# Side-chain changes in a minibinder against a helix-turn-helix regulator

The target was a helix-turn-helix transcriptional regulator from Lactobacillales.

Target sequence: MTTWKKFKKSITSIPEDEMTIIDTLSYLQSERIRRGISQKYLAEKIGMKQPQLAKIERMESVPSLTTLNRYAHGLGLEIRMQIIPESKLTSN

Starting minibinder sequence: SREAKKRIIKRALEIISKLQEEPFDEEVSKELAEFADFLEKNGEKKVAKDIRAYLEYKDEPERYIVLTLLIIILQRLVFRLREALKAEAQ

The two are predicted to dock like this:
């Protein structure tokens, strides 16, 4: 397990059911920053204005799956989702 | 209190701005540690814990992912407190 996965599992201020979107956005944003890609350049590449992208990265609006996919494609990445059963839940 | 919530919001927004401009500056790390202490005293123990965990990971190769998660945590804190202040003002 990587160190950032250990950090993610230690987080207590974010409900678990919200962590998937936040985790996805944090990974994408960190990749943009690591590559030295500006918000302006990425926004233009994906057909979005820079202030709109900045609001998404600050979580001032909850990004849709469509928005996250456009972000990822702008970095040459693909989002794949997996639905798994919760180990402690029963349907009755 | 209302006054504590307002101070938290103001300080969180200042720290978010500094993290976005100079994320790995040592003075910002000191400000984060002090903010965590203030948060703990004012009923935000979960966020304080997460800030302290961030400070353990800031120098790892994955520091940008960890930085981004911290900024999101702080933005959510600001949002929660603003909503609480609105509810108290009715």
């Amino acid at each position: 397990m990587t160190t950032w996965k250990k950090f993610k599992k230690s987080i207590t201020s974010i409900p678990e059911d919200e962590m998937t979107i936040i985790d996805t956005l944090s990974y994408l944003q960190s990749e943009r920053i690591r590559r030295g890609i500006s918000q302006k350049y990425l926004a233009e590449k994906i057909g979005m204005k820079q202030p709109q992208l900045a609001k998404i990265e600050r979580m001032e609006s909850v990004p849709s799956l469509t928005t996250l996919n456009r972000y990822a494609h702008g970095l040459g990445l693909e989002i794949r989702m997996q639905i798994i059963p919760e180990s402690k839940l029963t349907s009755n | 209190s209302r006054e504590a919530k307002k101070r938290i919001i103001k300080r969180a927004l200042e720290i978010i701005s500094k993290l976005q401009e100079e994320p790995f500056d040592e003075e910002v790390s000191k400000e984060l540690a002090e903010f965590a202490d203030f948060l703990e005293k004012n009923g935000e123990k979960k966020v304080a814990k997460d800030i302290r965990a961030y400070l353990e990971y800031k120098d790892e190769p994955e520091r940008y992912i960890v930085l981004t998660l911290l900024i999101i945590i702080l933005q959510r804190l600001v949002f929660r407190l603003r909503e609480a202040l609105k509810a108290e003002a009715q």

All structures and binding outcomes described here came from computation, not from laboratory measurement.

## Step 1: Lys49His + Tyr64Trp

Binder Lys49, in helix 3, lay against target Thr12, while Tyr64, in helix 4, touched target Ser30, Ile33 and Arg34. With histidine and tryptophan in their places, the modelled interaction got stronger, and the variant became the current lead.

His49 kept the Thr12 contact, and Trp64 settled on Ile33. The broad indole may have covered that nonpolar side chain better, although this step did not separate the two changes.

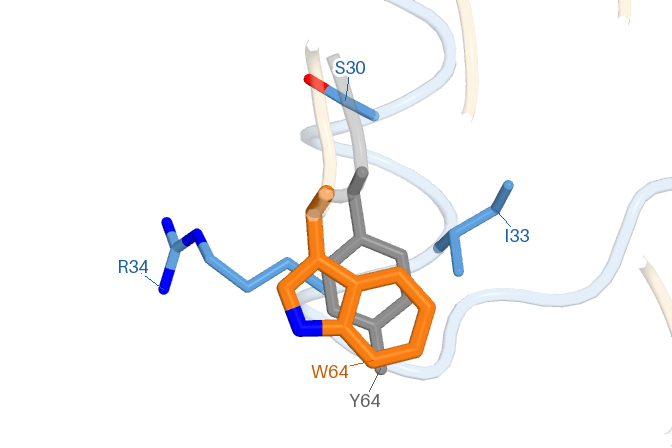
Tyr64Trp beside target Ser30, Ile33 and Arg34, with the old side chain in gray, the new one in orange and target residues in blue. Here and below, any dashes link polar atoms that lie close in one sampled model; some don't hold up in repeat predictions, and the text doesn't count them.

## Step 2: Lys46Leu + Arg76Ser

In helix 3, Lys46 touched target Thr12 and Ser13 and made a backbone hydrogen bond to Thr12. In helix 4, Arg76 formed a salt bridge with target Glu18, hydrogen-bonded to the Ser13 backbone and contacted Ile22 and Met59. Changing them to leucine and serine was predicted to weaken binding greatly, and neither change was kept.

The binder could no longer be placed reliably on the target. Serine was perhaps too short to cover Ile22 and Met59, but Leu46 may also have contributed.

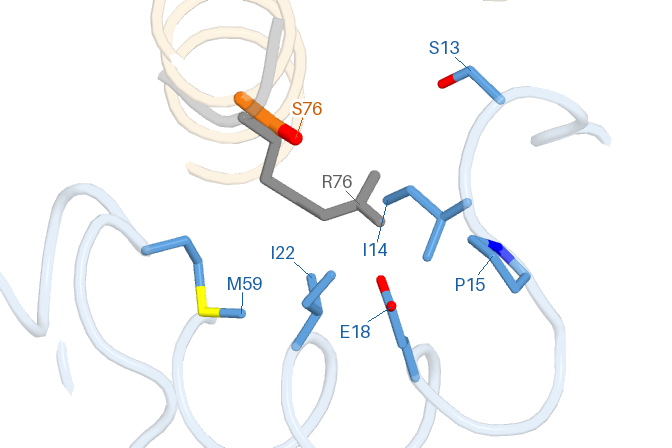
Arg76Ser with target Ser13, Glu18, Ile22 and Met59.

## Step 3: Glu62Gln + Leu69Ile

Glu62, in the loop before helix 4, touched target Trp4 and hydrogen-bonded to its backbone. Leu69, within that helix, met target Trp4, Phe7 and Met19. Computed binding went down sharply with glutamine and isoleucine, so the current lead stood.

Gln62 stayed against Trp4 without the hydrogen bond, and Ile69 touched target Trp4, Phe7 and Ser26. Either the lost charge or the differently branched side chain could have been responsible.

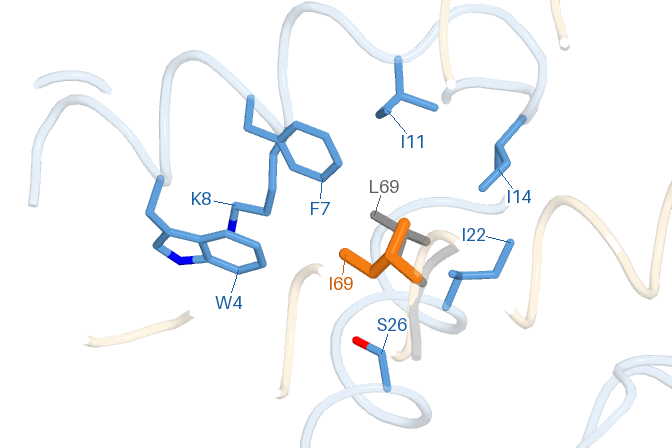
Leu69Ile among target Trp4, Phe7, Ile11 and Ser26.

## Step 4: Leu69Gly

Leu69 alone was changed to glycine, removing the side chain that met target Trp4, Phe7 and Met19. Predicted affinity was lower, and leucine stayed.

Gly69 only grazed target Trp4, Phe7 and Ser26, and binder Arg76 lost contact with target Ile22 and Met59. Glycine probably left a gap beside the aromatic rings and may have loosened the helix. The penalty was smaller than in step 3, which suggested that Glu62Gln had mattered there.

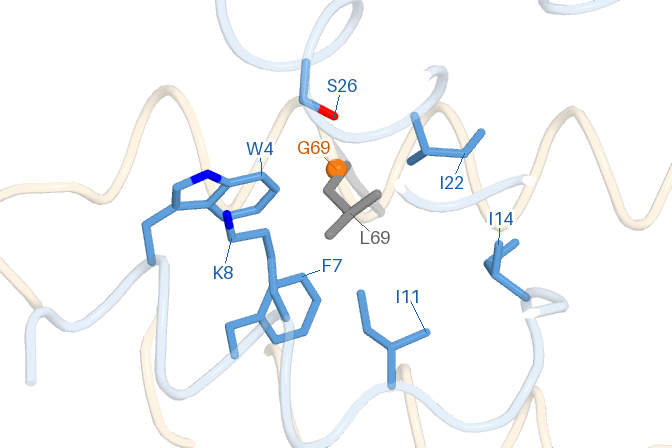
Leu69Gly facing target Trp4, Phe7, Ile11 and Ser26.

## Step 5: Arg76Met

Methionine replaced Arg76, which had polar links to target Glu18 and Ser13 and rested on Ile22 and Met59. The variant was expected to be a stronger binder and became the current lead.

Met76 gave up both polar links but held Ile22 and Met59, while binder Glu62 gained a hydrogen bond to the backbone of target Thr3. Nonpolar coverage apparently counted for more here than the salt bridge, perhaps because charged groups must shed water to pair.

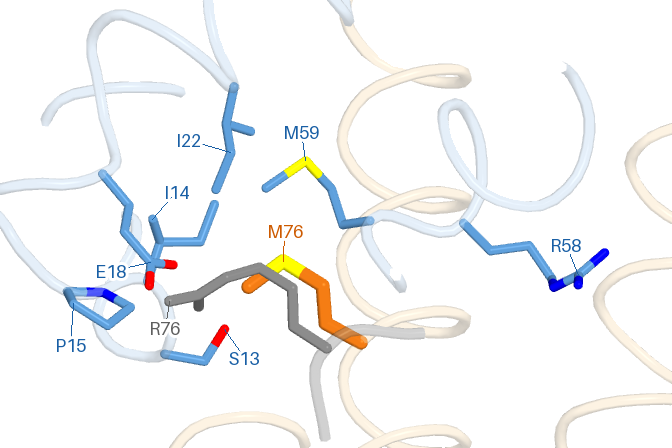
Arg76Met near target Glu18, Ile22 and Met59.

## Step 6: Glu60Ser

The binder's loop residue Glu60, which touched and hydrogen-bonded to target Thr3, was shortened to serine. Computed binding went up, and the change was carried forward.

Ser60 still touched Thr3 but made no hydrogen bond, and binder Glu62 lost its bonds to the target backbone at Thr3 and Trp4. These contacts did not explain the gain. A small, uncharged residue may simply have suited the loop.

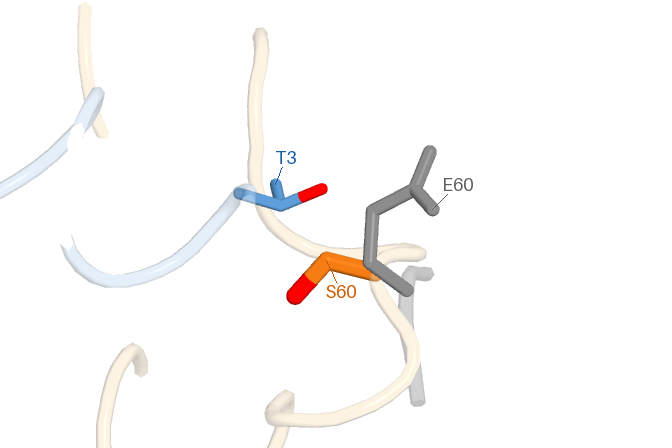
Binder Glu60Ser next to target Thr3.

## Step 7: Asp50Ala + Ile65Met

Asp50, in helix 3, touched target Ile11 and hydrogen-bonded to the backbones and side chains of Thr12 and Ser13. Ile65, in helix 4, sat against target Trp4, Ser26 and Tyr27. With alanine and methionine there, the modelled interaction got much weaker, and the pair was dropped.

No dependable bound arrangement emerged. Alanine's methyl group cannot accept hydrogen bonds, so release of the target loop was a plausible cause, though an effect of Met65 could not be excluded.

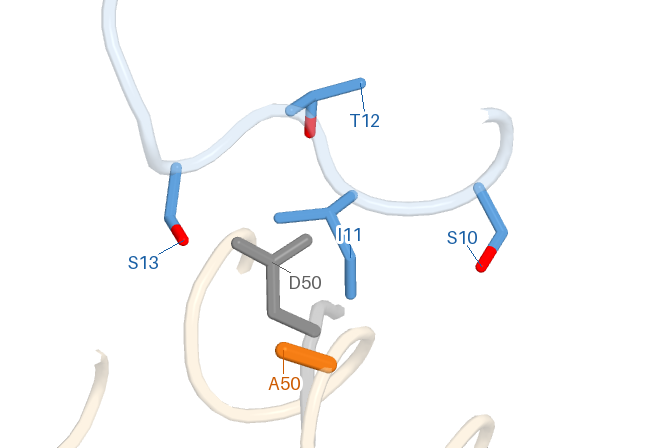
Asp50Ala alongside target Ile11, Thr12 and Ser13.

## Step 8: Glu62Leu

Glu62, which in the current lead rested against target Trp4, became leucine. Predicted affinity was far lower, and glutamate was retained.

Leu62 also touched Trp4, so the contacts left the loss unexplained. Together with step 3, the result suggested a need for the carboxylate, possibly because negative charge suits the exposed backbone amides at the start of the target helix bearing Thr3 and Trp4.

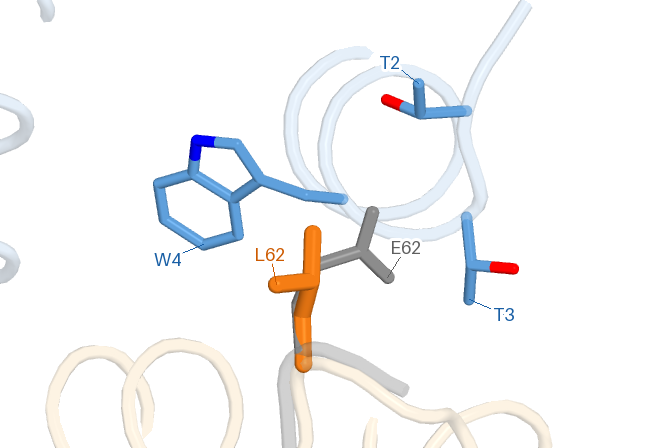
Glu62Leu with target Thr2, Thr3 and Trp4.

## Step 9: Trp64Val + Ile65Val

Two neighbours in helix 4 became valine: Trp64, which covered target Ile33 and Arg34, and Ile65, which met target Trp4, Ser26 and Tyr27. The result was expected to be a much weaker binder and was set aside.

Val64 reached only target Ser30, and Val65 exchanged Tyr27 for Ser30. The smaller side chains probably buried less of the target helix, a loss that a new hydrogen bond from binder Glu62 to target Thr2 did not offset.

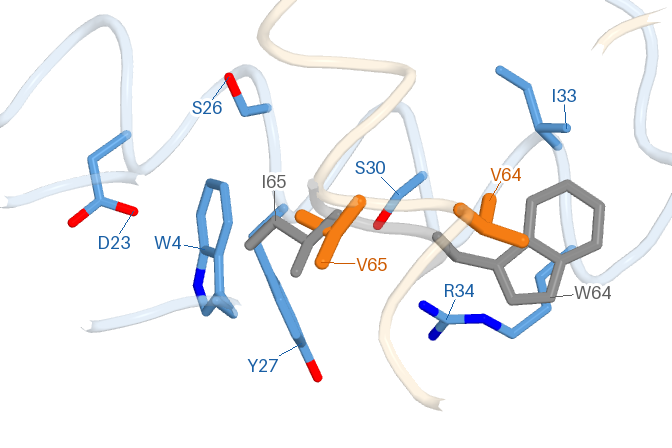
Trp64Val + Ile65Val opposite target Trp4, Ser26, Tyr27, Ser30, Ile33 and Arg34.

## Step 10: Asp50Phe + Pro61Asn

Phenylalanine replaced Asp50, the hydrogen-bonding partner of target Thr12 and Ser13, and asparagine replaced Pro61, a loop residue that only brushed target Thr3. Computed binding went down steeply, leaving the current lead in place.

The position of the binder became uncertain. A phenyl ring could not reproduce the aspartate's hydrogen bonds, and removing proline may also have made the binder's loop more flexible.

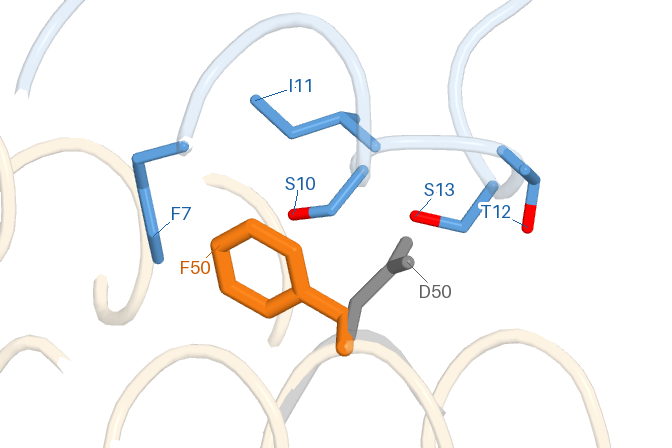
Asp50Phe near target Phe7, Ile11, Thr12 and Ser13.

## Step 11: Thr68Ala + Gln75His

On helix 4, Thr68 contacted target Ser26, Gln29 and Ser30, and Gln75 contacted target Arg58. Alanine and histidine left predicted affinity about the same and were not adopted.

Both new residues kept the old partners. Unless opposing effects cancelled, neither the threonine hydroxyl nor the glutamine amide seemed to contribute much.

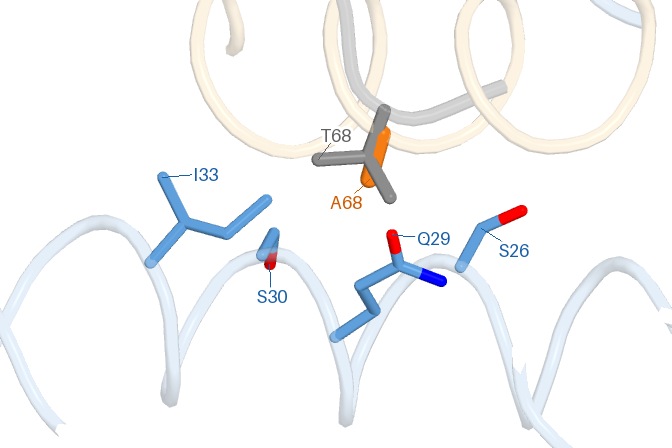
Thr68Ala facing target Ser26, Gln29 and Ser30.

## Step 12: Asp50Met + Ala53Leu

In helix 3, Asp50 engaged target Ile11, Thr12 and Ser13, while Ala53, one turn along, lay against target Phe7. Substituting methionine and leucine was predicted to weaken binding severely, and the current lead was unchanged.

The complex was too uncertain for contacts to be assigned. Methionine presumably could not sustain the polar network, and leucine may have crowded Phe7.

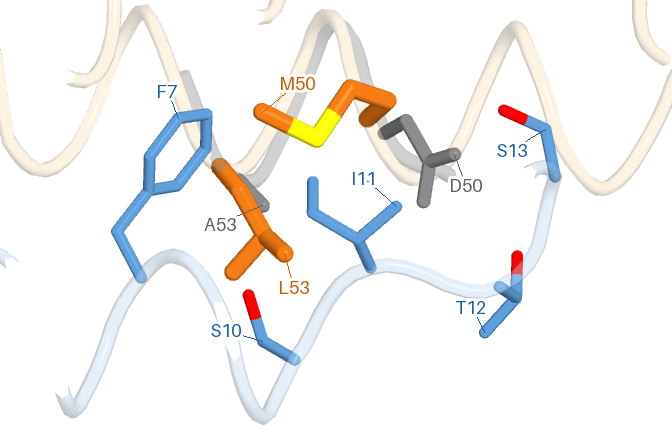
Asp50Met + Ala53Leu, superimposed on the current lead's pose, with target Phe7, Ile11, Thr12 and Ser13.

## Step 13: Ser60Gln + Ile72Met

Ser60, beside target Thr3, became glutamine, and Ile72, which met target Leu25 and Ser26 from helix 4, became methionine. The modelled interaction got far weaker, and both changes were discarded.

The old contacts survived, Met72 added target Gln29, and binder Glu62 regained a hydrogen bond to the Thr3 backbone, so contacts offered no explanation. Glutamine may have restored the bulk removed in step 6, or flexible methionine may have fitted less snugly.

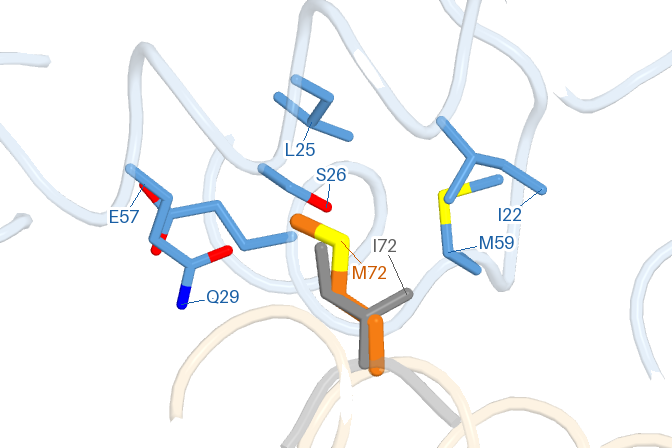
Ile72Met among target Ile22, Leu25, Ser26 and Gln29.

## Step 14: Val47Ser + Asp50Gln

Val47, in helix 3, made only glancing contact with target Ser13, whereas Asp50 hydrogen-bonded to both Thr12 and Ser13. With serine and glutamine in these positions, predicted affinity was much lower, and the variant was not kept.

Modelling gave no trustworthy placement. Glutamine can form hydrogen bonds but is longer than aspartate and neutral, so polarity alone may not have satisfied the target loop. The share due to Ser47 remained unknown.

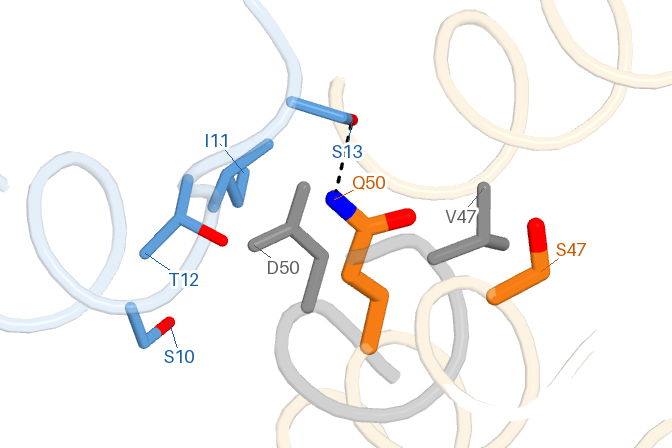
Val47Ser + Asp50Gln beside target Ile11, Thr12 and Ser13.

## Step 15: His49Gln + Met76Val

His49, against target Thr12, was changed to glutamine, and Met76, against target Ile22 and Met59, to valine. Computed binding went down by a wide margin, and the current lead held.

Gln49 scarcely reached Thr12. Val76 kept Met59 but traded Ile22 for target Ile14. Position 76 may have needed length as well as nonpolar character, although the thinner contact at position 49 could also have counted.

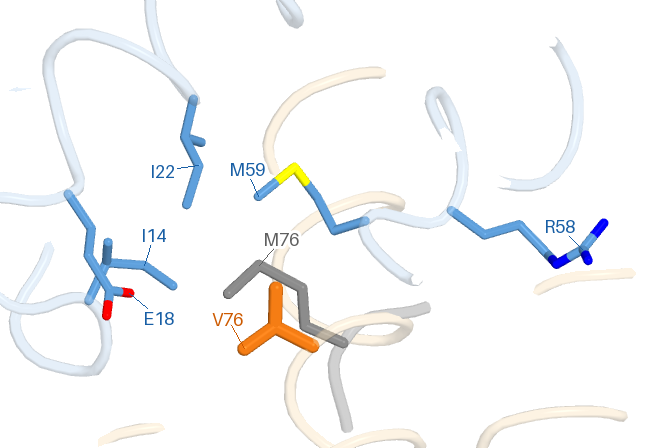
Met76Val with target Ile14, Ile22 and Met59.

## Step 16: Val66Ile + Gln75Asn

In helix 4, Val66 touched target Phe7 and Gln75 touched target Arg58. Lengthening the first to isoleucine and shortening the second to asparagine was predicted to strengthen binding, and this variant became the current lead.

Ile66 reached target Thr3 and Trp4 as well as Phe7, while Asn75 stayed on Arg58. Binder Glu62 gained hydrogen bonds to target Thr2 and the backbones of Thr3 and Trp4. The extra carbon at position 66 plausibly filled space beside the aromatic rings, but neither change was tested alone.

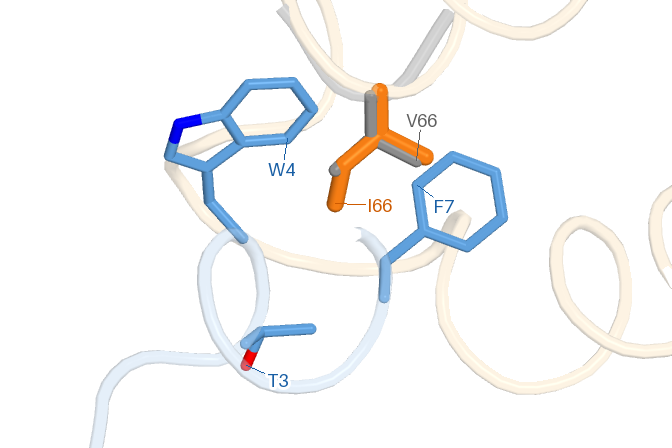
Val66Ile next to target Thr3, Trp4 and Phe7.

## Step 17: Trp64Tyr

Trp64, lying across target Ile33 and Arg34, was returned to the starting tyrosine. The modelled interaction got weaker, so tryptophan stayed.

Tyr64 touched the same residues, suggesting that the difference lay in how fully each ring covered them. This single change supported a contribution from Trp64 in step 1.

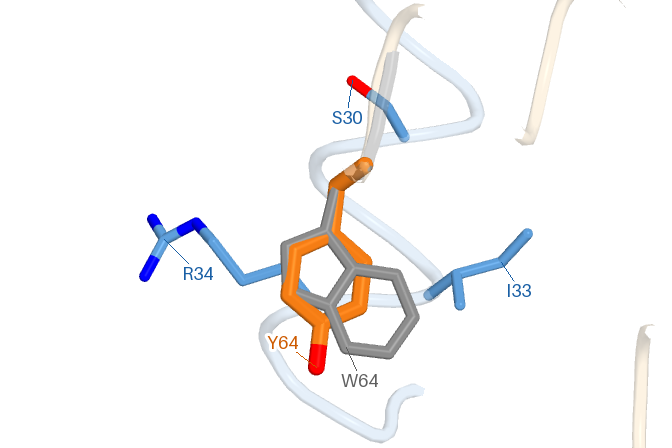
Trp64Tyr opposite target Ser30, Ile33 and Arg34.

## Step 18: Lys46Thr + Thr68His

Threonine replaced Lys46, beside target Thr12 and Ser13, and histidine replaced Thr68, which faced target Ser26, Gln29 and Ser30. This design was expected to be a far weaker binder and was not carried forward.

Thr46 preserved the lysine's contacts, including its backbone hydrogen bond. His68 left Ser26 and Gln29, kept Ser30 and reached target Ile33, while binder Trp64 and Ile72 lost target Arg34 and Leu25, respectively. The imidazole may have been too bulky for the space between the helices, though its effect was not isolated.

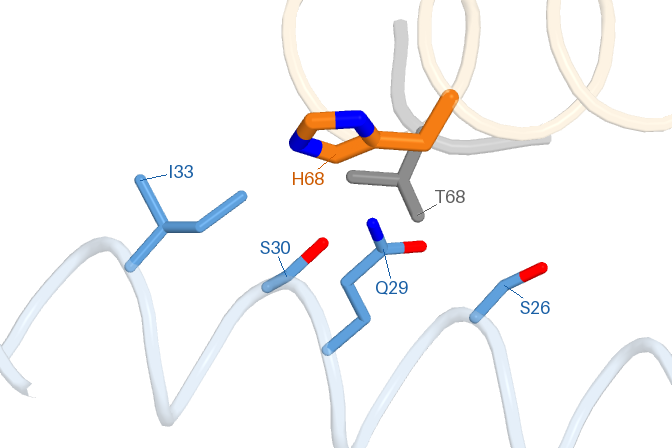
Thr68His near target Ser26, Gln29, Ser30 and Ile33.

## The final design

The best design was that of step 16, which differed from the start by Lys49His + Glu60Ser + Tyr64Trp + Val66Ile + Gln75Asn + Arg76Met. Its predicted affinity was far higher than the starting design's, and its interface was modelled with confidence.

Final sequence: SREAKKRIIKRALEIISKLQEEPFDEEVSKELAEFADFLEKNGEKKVAHDIRAYLEYKDSPERWIILTLLIIILNMLVFRLREALKAEAQ

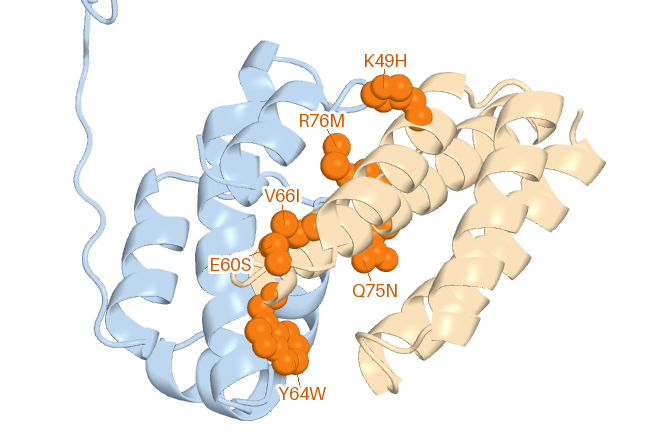
The whole final complex, with the target in pale blue, the binder in pale orange and side chains that differ from the start as orange spheres.

## What the target wanted from a binder

The predictions favored a nonpolar core flanked by acidic anchors. Binder Ala53, Tyr54, Tyr57, Ile65, Ile66, Leu69 and Ile73 together covered target Trp4, Phe7, Ile11 and Ile14. At one edge, binder Asp50 hydrogen-bonded to target Thr12 and Ser13. Every variant lacking it lost a reliable placement, although each carried a second change. At the other edge, binder Glu62 engaged target Thr2, Thr3 and Trp4, and replacing it with leucine alone sharply lowered computed binding.

Around this core, the predictions favored a broad tryptophan at binder position 64 over target Ile33 and Arg34, a long, uncharged methionine at 76 against target Ile22 and Met59, and a small serine at loop position 60. Position 68 appeared to accept small residues, and position 75 several polar ones.

The modelled results argued against removing either carboxylate, stripping the side chain from position 69 or shrinking the ring at 64. Less directly, paired changes warned against short side chains at 76 and bulk at 68. A salt bridge or hydrogen bond was no guarantee of benefit, since predicted affinity rose when binder Arg76 and Glu60 gave up theirs.